The target is a bacterial DUF192 domain-containing protein.

Target sequence: MILRNSRTGAALAVRVERASTVLGRTRGLLGRSGLPQGEALLLEPCASIHTLFMRFPIDAVFLSRELLVVRAISALRPWRATRFHRGAAMAVELPEGTLARTGTREGDLLELEV

Starting binder: QQMSEEERRELLRLFRRLARLVDEYRRLRRQGADEEEIEEVMREINEAVAEIMALFSQFDDEDVYDIADQLEEVRRLEQ

The two are predicted to dock like this:
């Protein structure tokens, strides 16, 4: 699956993986220095995330069911937790710098491409 | 909206629980404990964080909370 910003045309990720559990996500990230470029982790349903088990920063977006960006967080550091974002149906964890590179901001519409 | 004294006590209780769970998680990781033991503590941590964020989300407009700072404050108060 490819995640793309409809407004800018830029791909946020070329390999979007659904995380079946938070534990499975965390185990896959242990010992890494970052999320690999072009990869994304999609958590659904999700309106709040935390980085207590992470050792590197990430970018994050919270999306409505229609893939509207409800909230975008750049460089979310380890040992943080986000508020519960109203209207969020899912969260996507992205490599640090992805939001800036793609020009992605709140109110943007994203697309998931098979 | 302001946090009641009862809600403040509950938040402190939740952070104390989180601090103990984080210490347990670190101990289990250092000892090379069973994956199942580590997963149980991680699950309990996820639950505690979710409860804390549910309370914060009712009273605060902050997007991101520094959990490390909160845990350090809790540890300082218990000394």
């Amino acid at each position: 699956m490819i995640l793309r910003n409809s407004r800018t045309g830029a791909a946020l990720a070329v390999r979007v993986e659904r995380a079946s559990t938070v534990l499975g996500r965390t185990r896959g990230l242990l010992g890494r220095s970052g999320l690999p470029q072009g990869e994304a982790l999609l958590l659904e349903p999700c309106a709040s995330i935390h980085t207590l088990f992470m050792r590197f920063p990430i970018d994050a977006v919270f999306l409505s069911r229609e893939l509207l960006v409800v909230r975008a967080i750049s460089a979310l550091r380890p040992w943080r937790a986000t508020r519960f974002h109203r209207g969020a149906a899912m969260a996507v964890e992205l490599p640090e710098g992805t939001l800036a590179r793609t020009g992605t901001r709140e109110g943007d519409l994203l697309e998931l491409e098979v | 909206q302001q946090m009641s004294e009862e809600e403040r006590r509950e938040l402190l209780r939740l952070f104390r629980r989180l601090a103990r769970l984080v210490d347990e998680y670190r101990r289990l990781r250092r000892q090379g404990a069973d994956e199942e033991e580590i997963e149980e503590v991680m699950r309990e941590i996820n639950e505690a964080v979710a409860e804390i964020m549910a309370l914060f989300s009712q009273f605060d407009d902050e997007d991101v909370y520094d959990i490390a700072d909160q845990l350090e404050e809790v540890r300082r108060l218990e000394q």

Nothing here comes from a binding experiment: every structure and every effect is a prediction.

The first round, D61Y + D66M, is predicted to weaken binding greatly. In the binder's short strand, Asp66 forms a salt bridge with the target's Arg80, whereas methionine finds no steady partner. Tyr61, in the preceding loop, reaches the target's Thr82, but the binder shifts and loses its contacts from Tyr25 to target Phe53 and from Arg26 to target Trp79. Removing the charge pair is a plausible cause, though the tyrosine may share the blame.

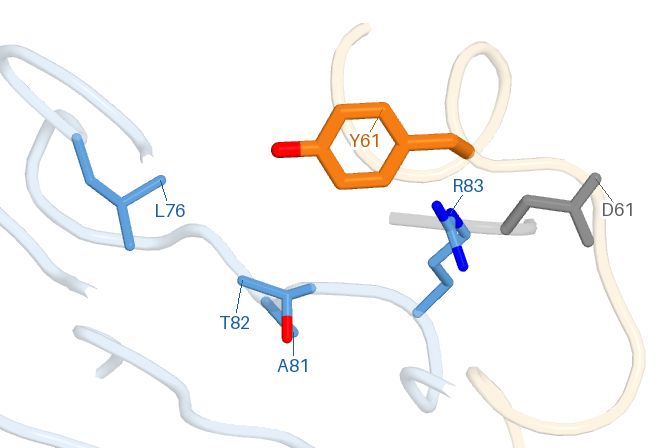
D61Y near target Thr82 and Arg83, with the old binder laid onto the new pose, the old side chain gray, the new one orange and target residues blue. The close-ups each come from a single predicted structure, whose polar contacts are dashed; the text counts only contacts that most of the models share.

With M42Y + D61K, predicted affinity decreases sharply, and no reliable pose emerges. Met42, on the binder's second helix, normally lies against the target's Leu23, Thr26 and Phe53. A rigid aromatic ring may not fit where flexible methionine does, but the charge reversal at binder position 61 could also matter.

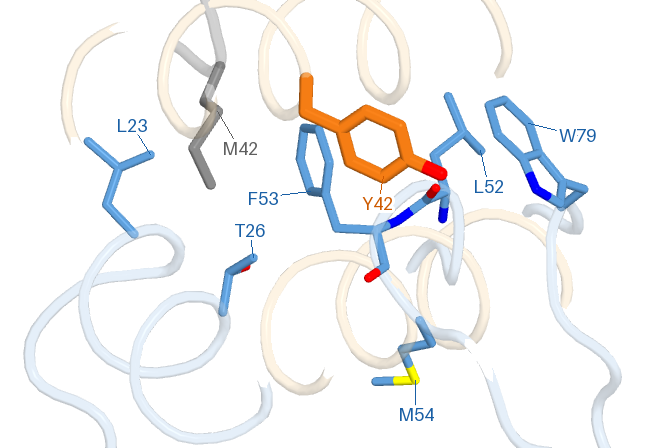
M42Y laid onto the parent's pose, near target Leu23, Thr26 and Phe53.

R26H + A68G is predicted to be harmless, though no real gain, so the parent stays. Both positions face the target's Trp79. His26, on the first helix, only grazes the ring that arginine lay against, while Gly68, on the third, trades side-chain packing for a backbone hydrogen bond. Neither original side chain appears essential.

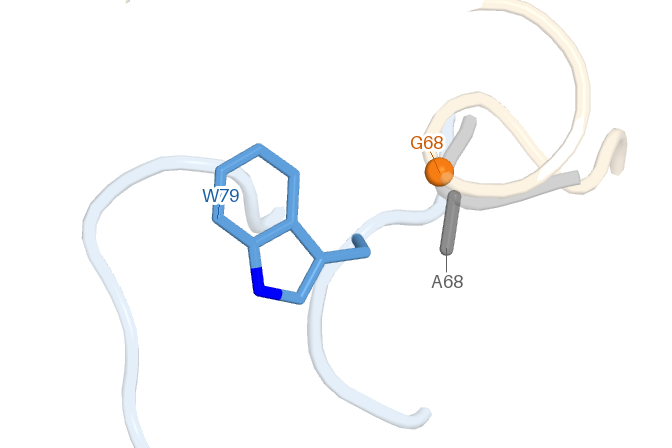
A68G beside target Trp79.

S57V + D63G is expected to hurt considerably. Ser57, on the binder's second helix, hydrogen-bonds to the backbone of target Phe84, which valine's side chain cannot do. In the binder's loop, Gly63 keeps the backbone bond to target Arg83 but gives up aspartate's salt bridge with target Arg71. Glycine may also loosen the approach to the strand, where binder Val64 loses touch with target Ile73.

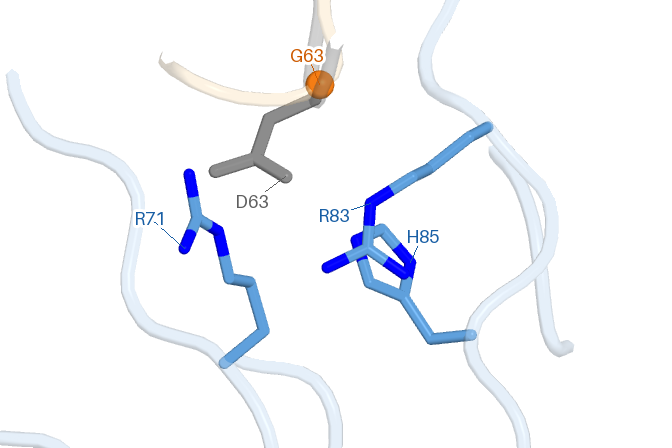
D63G with target Arg71, Arg83 and His85.

The next pair, V64F + I67V, is computed to be unfavorable. Ile67, on the binder's third helix, nestles among the target's Leu52, Trp79, Arg80 and Ala81 and bonds to the Trp79 backbone; the smaller valine holds none of these steadily. The binder's Phe64 leaves valine's site by target Ile73 and Leu76 and meets Leu52 as the pose shifts. This region seems sensitive to shape even when the chemistry stays hydrophobic.

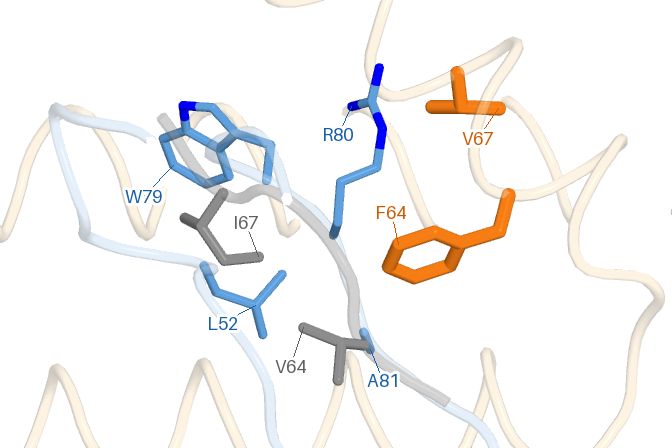
V64F + I67V near target Leu52, Trp79, Arg80 and Ala81, with the old binder laid onto the new pose.

A large drop in predicted affinity follows L18F + Y25L, both on the first helix. Phe18 keeps the contact with target Leu52 and adds Trp79, and Leu25 still touches target Phe53. However, the binder's Val22 and Arg26 come off Trp79, and its Met42 comes off Phe53. The added bulk at 18 or the lost ring at 25 may disturb how the neighbors sit.

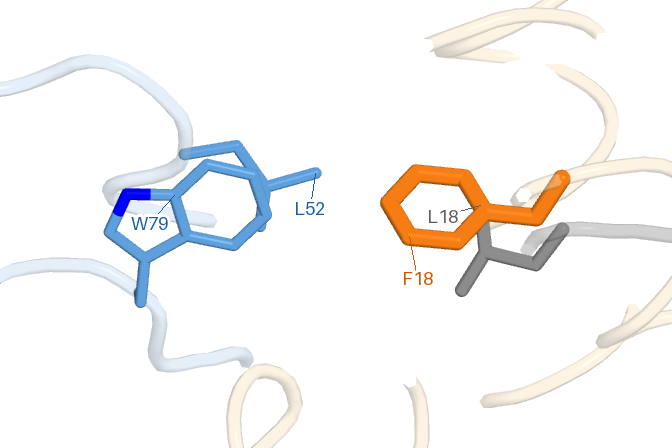
L18F with target Leu52 and Trp79.

M53A + D63E is predicted to strengthen binding, and this design becomes the parent. The binder's Glu63 keeps the salt bridge to Arg71 and the backbone bond to Arg83, and its extra length reaches the target's Ile73 and hydrogen-bonds to His85. On the second helix, Ala53 touches target Phe84 in place of methionine's partners, Ala81 and Thr82, and the binder's Tyr65 now meets Thr82. Trimming the methionine may let the surfaces settle together, although the two effects are not separated.

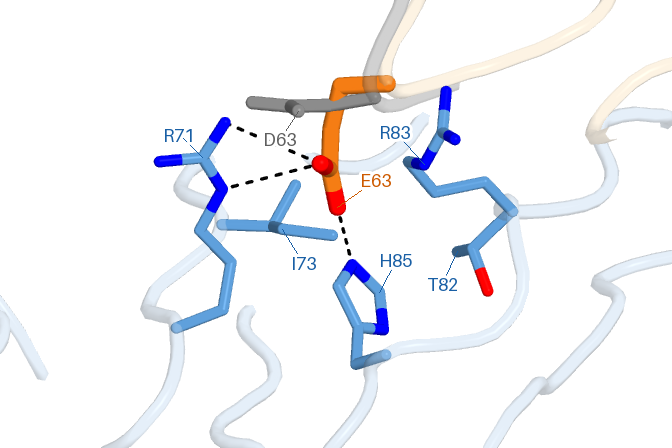
D63E with target Arg71, Ile73, Arg83 and His85.

E39Q + V64L is computed to be strongly unfavorable, leaving the binder without a dependable pose. Glutamine removes the second-helix charge that pairs with the target's Arg27. Leucine puts a longer, differently branched side chain where Val64 meets the target's Ile73, Leu76 and Arg80. As with phenylalanine, size at 64 is a suspect, but neither was tried alone.

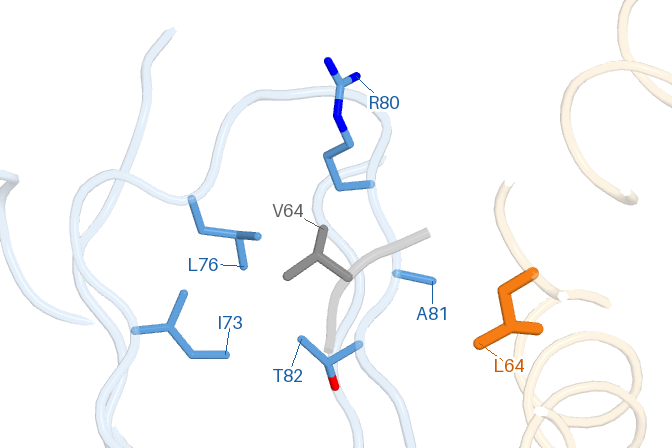
V64L laid onto the parent's pose, near target Ile73, Leu76 and Arg80.

Predicted affinity increases with S57T + Y65F, and both replacements are carried forward. In the parent, Ser57 only brushes the target's Arg83 and Phe84; threonine rests against Arg83 and restores the hydrogen bond to the Phe84 backbone. The binder's Phe65 keeps tyrosine's backbone bond to target Ala81 and its packing with Thr82 and Arg83, so the ring's hydroxyl seems unnecessary. The visible gain is at 57, though either replacement could contribute.

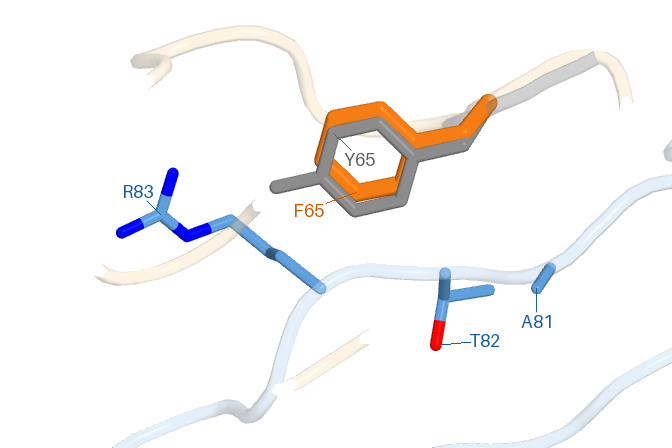
Y65F with target Ala81, Thr82 and Arg83.

A50G + A68V is expected to hurt a great deal. Binder position 50 hardly reaches target Phe84 either way, but glycine may destabilize the second helix. Val68 still touches target Trp79, while the binder's Leu71 no longer does, perhaps because the branched side chain crowds that spot.

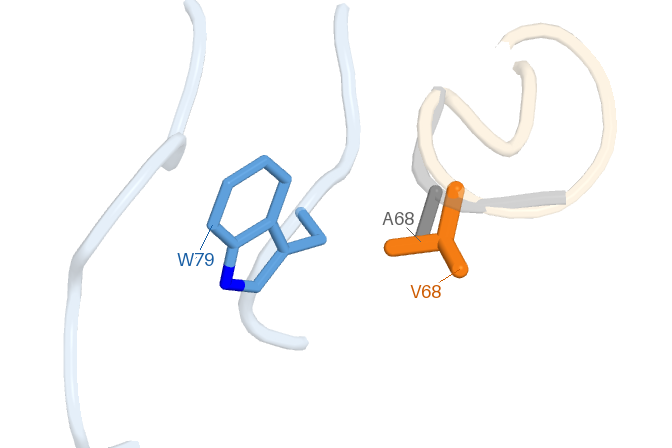
A68V beside target Trp79.

V22A + T57R is predicted to be very harmful. On the first helix, Val22 spans the target's Phe53 and Trp79, whereas alanine reaches only Phe53. The binder's Arg57 touches target Phe84 but loses threonine's hydrogen bond and its contact with target Arg83, near which another positive charge is probably unwelcome.

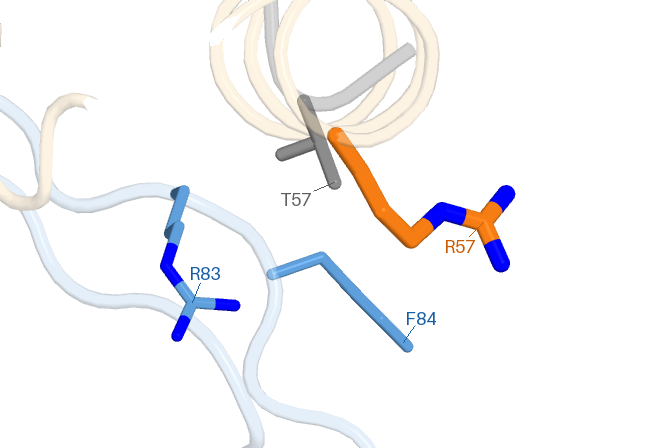
T57R with target Arg83 and Phe84.

For V49P + A53L, predicted affinity decreases steeply. Both new residues touch more of the target, with Pro49 adding Leu52 to His50, and Leu53 adding Ala81 and Thr82 to Phe84. Yet proline tends to distort a helix, and leucine puts bulk back at 53. Either could explain why the binder's Leu18 loses target Leu52 and its Ala54 loses target Phe84.

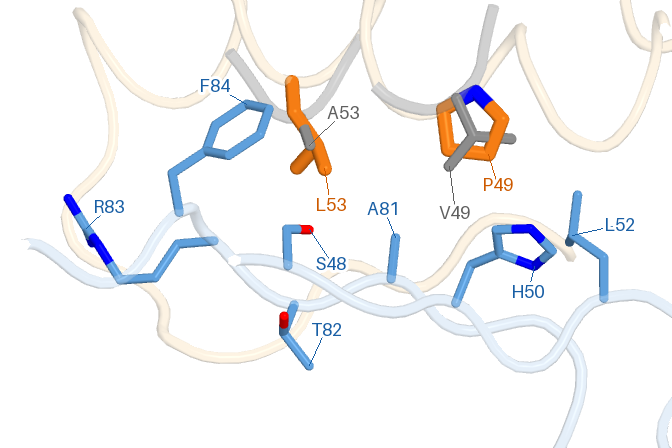
V49P + A53L near target His50, Leu52, Ala81, Thr82 and Phe84.

E35K + I67K is predicted to weaken binding severely, and no convincing pose is found. Lys35, on the second helix, would face the target's Arg27 with a like charge where glutamate made a salt bridge. Lys67 would bring a charge into the largely nonpolar site by target Leu52 and Trp79, which is likely to be costly.

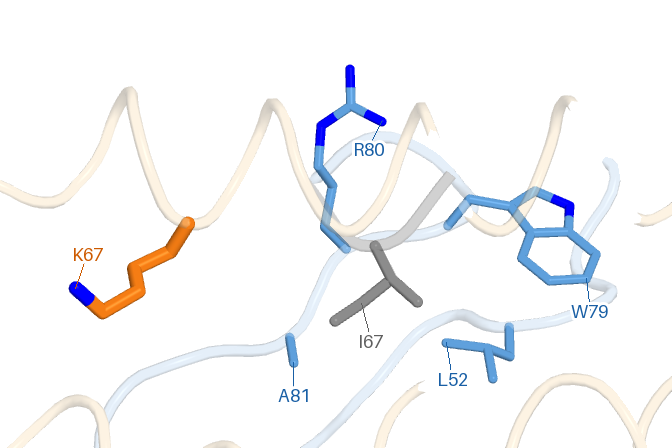
I67K laid onto the parent's pose, among target Leu52, Trp79, Arg80 and Ala81.

Y25M + T57M leaves predicted affinity about the same, and the parent is kept. The binder's Met25 still covers target Phe53, suggesting that a ring is optional there. Its Met57 lies against target Arg83 and Phe84 without the hydrogen bond, so packing may be able to stand in for it.

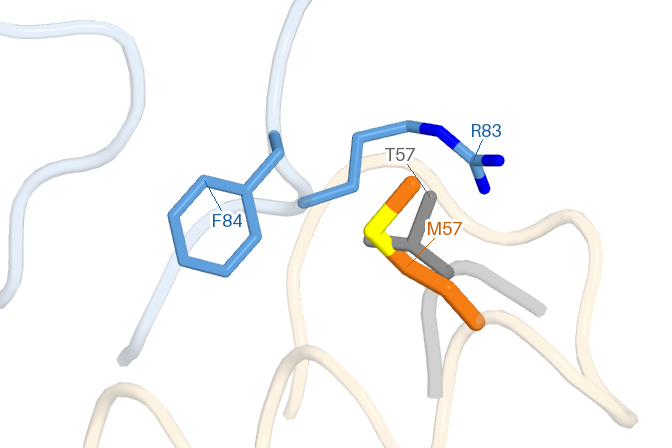
T57M with target Arg83 and Phe84.

E35Q + E63D is computed to be roughly neutral and is not adopted. The binder's Gln35 lets go of target Arg27, so that salt bridge appears dispensable. Asp63 gives up the target's Ile73 and His85 but retains the Arg71 salt bridge and the Arg83 backbone bond. This hints that the earlier gain from M53A + D63E owed more to the alanine than the contacts suggested.

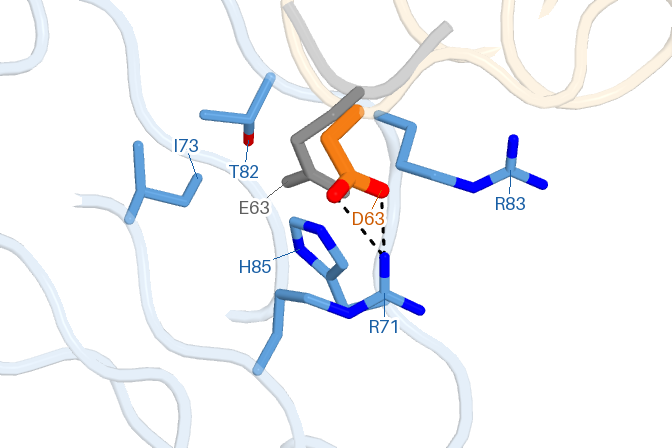
E63D with target Arg71, Ile73, Arg83 and His85.

N46S + D66Q is expected to hurt badly, and the pose becomes uncertain. On the binder's second helix, serine may be too short to keep Asn46's hydrogen bond to target His50. Gln66 cannot form the salt bridge with target Arg80, which was also lost with methionine, though again a second replacement clouds the cause.

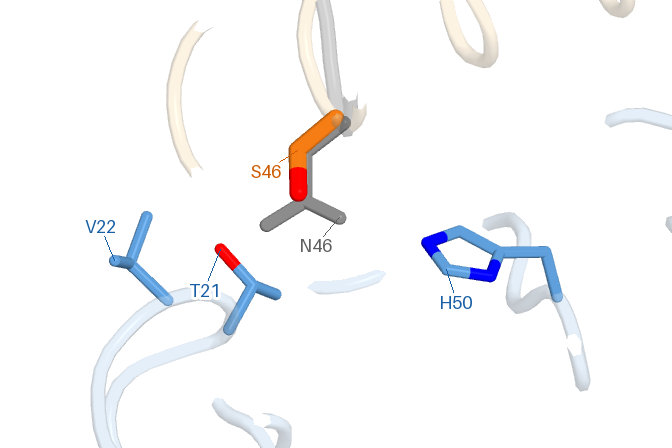
N46S laid onto the parent's pose, near target Thr21, Val22 and His50.

The best design overall carries M53A + S57T + D63E + Y65F. It has a confidently modelled interface and is predicted to bind much more strongly than the starting binder.

Final binder: QQMSEEERRELLRLFRRLARLVDEYRRLRRQGADEEEIEEVMREINEAVAEIAALFTQFDDEEVFDIADQLEEVRRLEQ

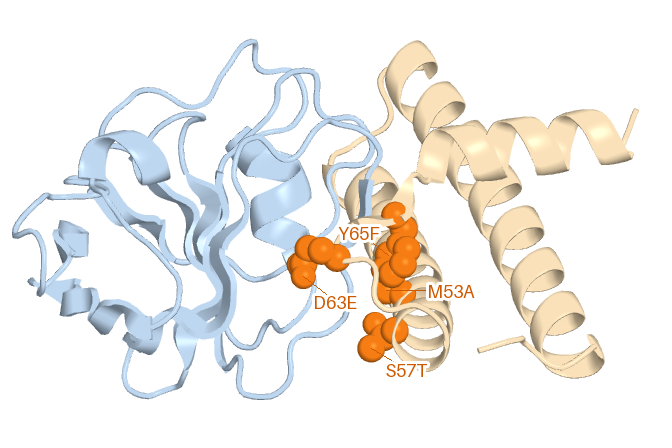
The final complex, with the target pale blue, the binder pale orange and the side chains that differ from the start as orange spheres.

The predictions favor a binder that runs a short strand along the target's Trp79 to Arg83, held by backbone hydrogen bonds from binder positions 63, 65 and 67. Acidic side chains suit the target's arginines: Asp or Glu at 63 for Arg71, Asp66 for Arg80 and Glu39 for Arg27, with Glu35 less important. The target's Leu52, Phe53 and Trp79 call for closely fitted nonpolar residues, here the binder's Leu18, Val22, Met42 and Ile67, with Tyr or Met at 25. Elsewhere on the binder, the models prefer Val64, Phe65, Asn46 opposite target His50, a small residue at 53, Thr or Met at 57, and Ala or Gly at 68.

Because the replacements came in pairs, the cautions are inferences. The predictions argue against positive charge near the target's arginines, extra bulk at binder positions 18, 42, 53, 64 and 68, smaller side chains at 22 and 67, and proline or glycine within the second helix.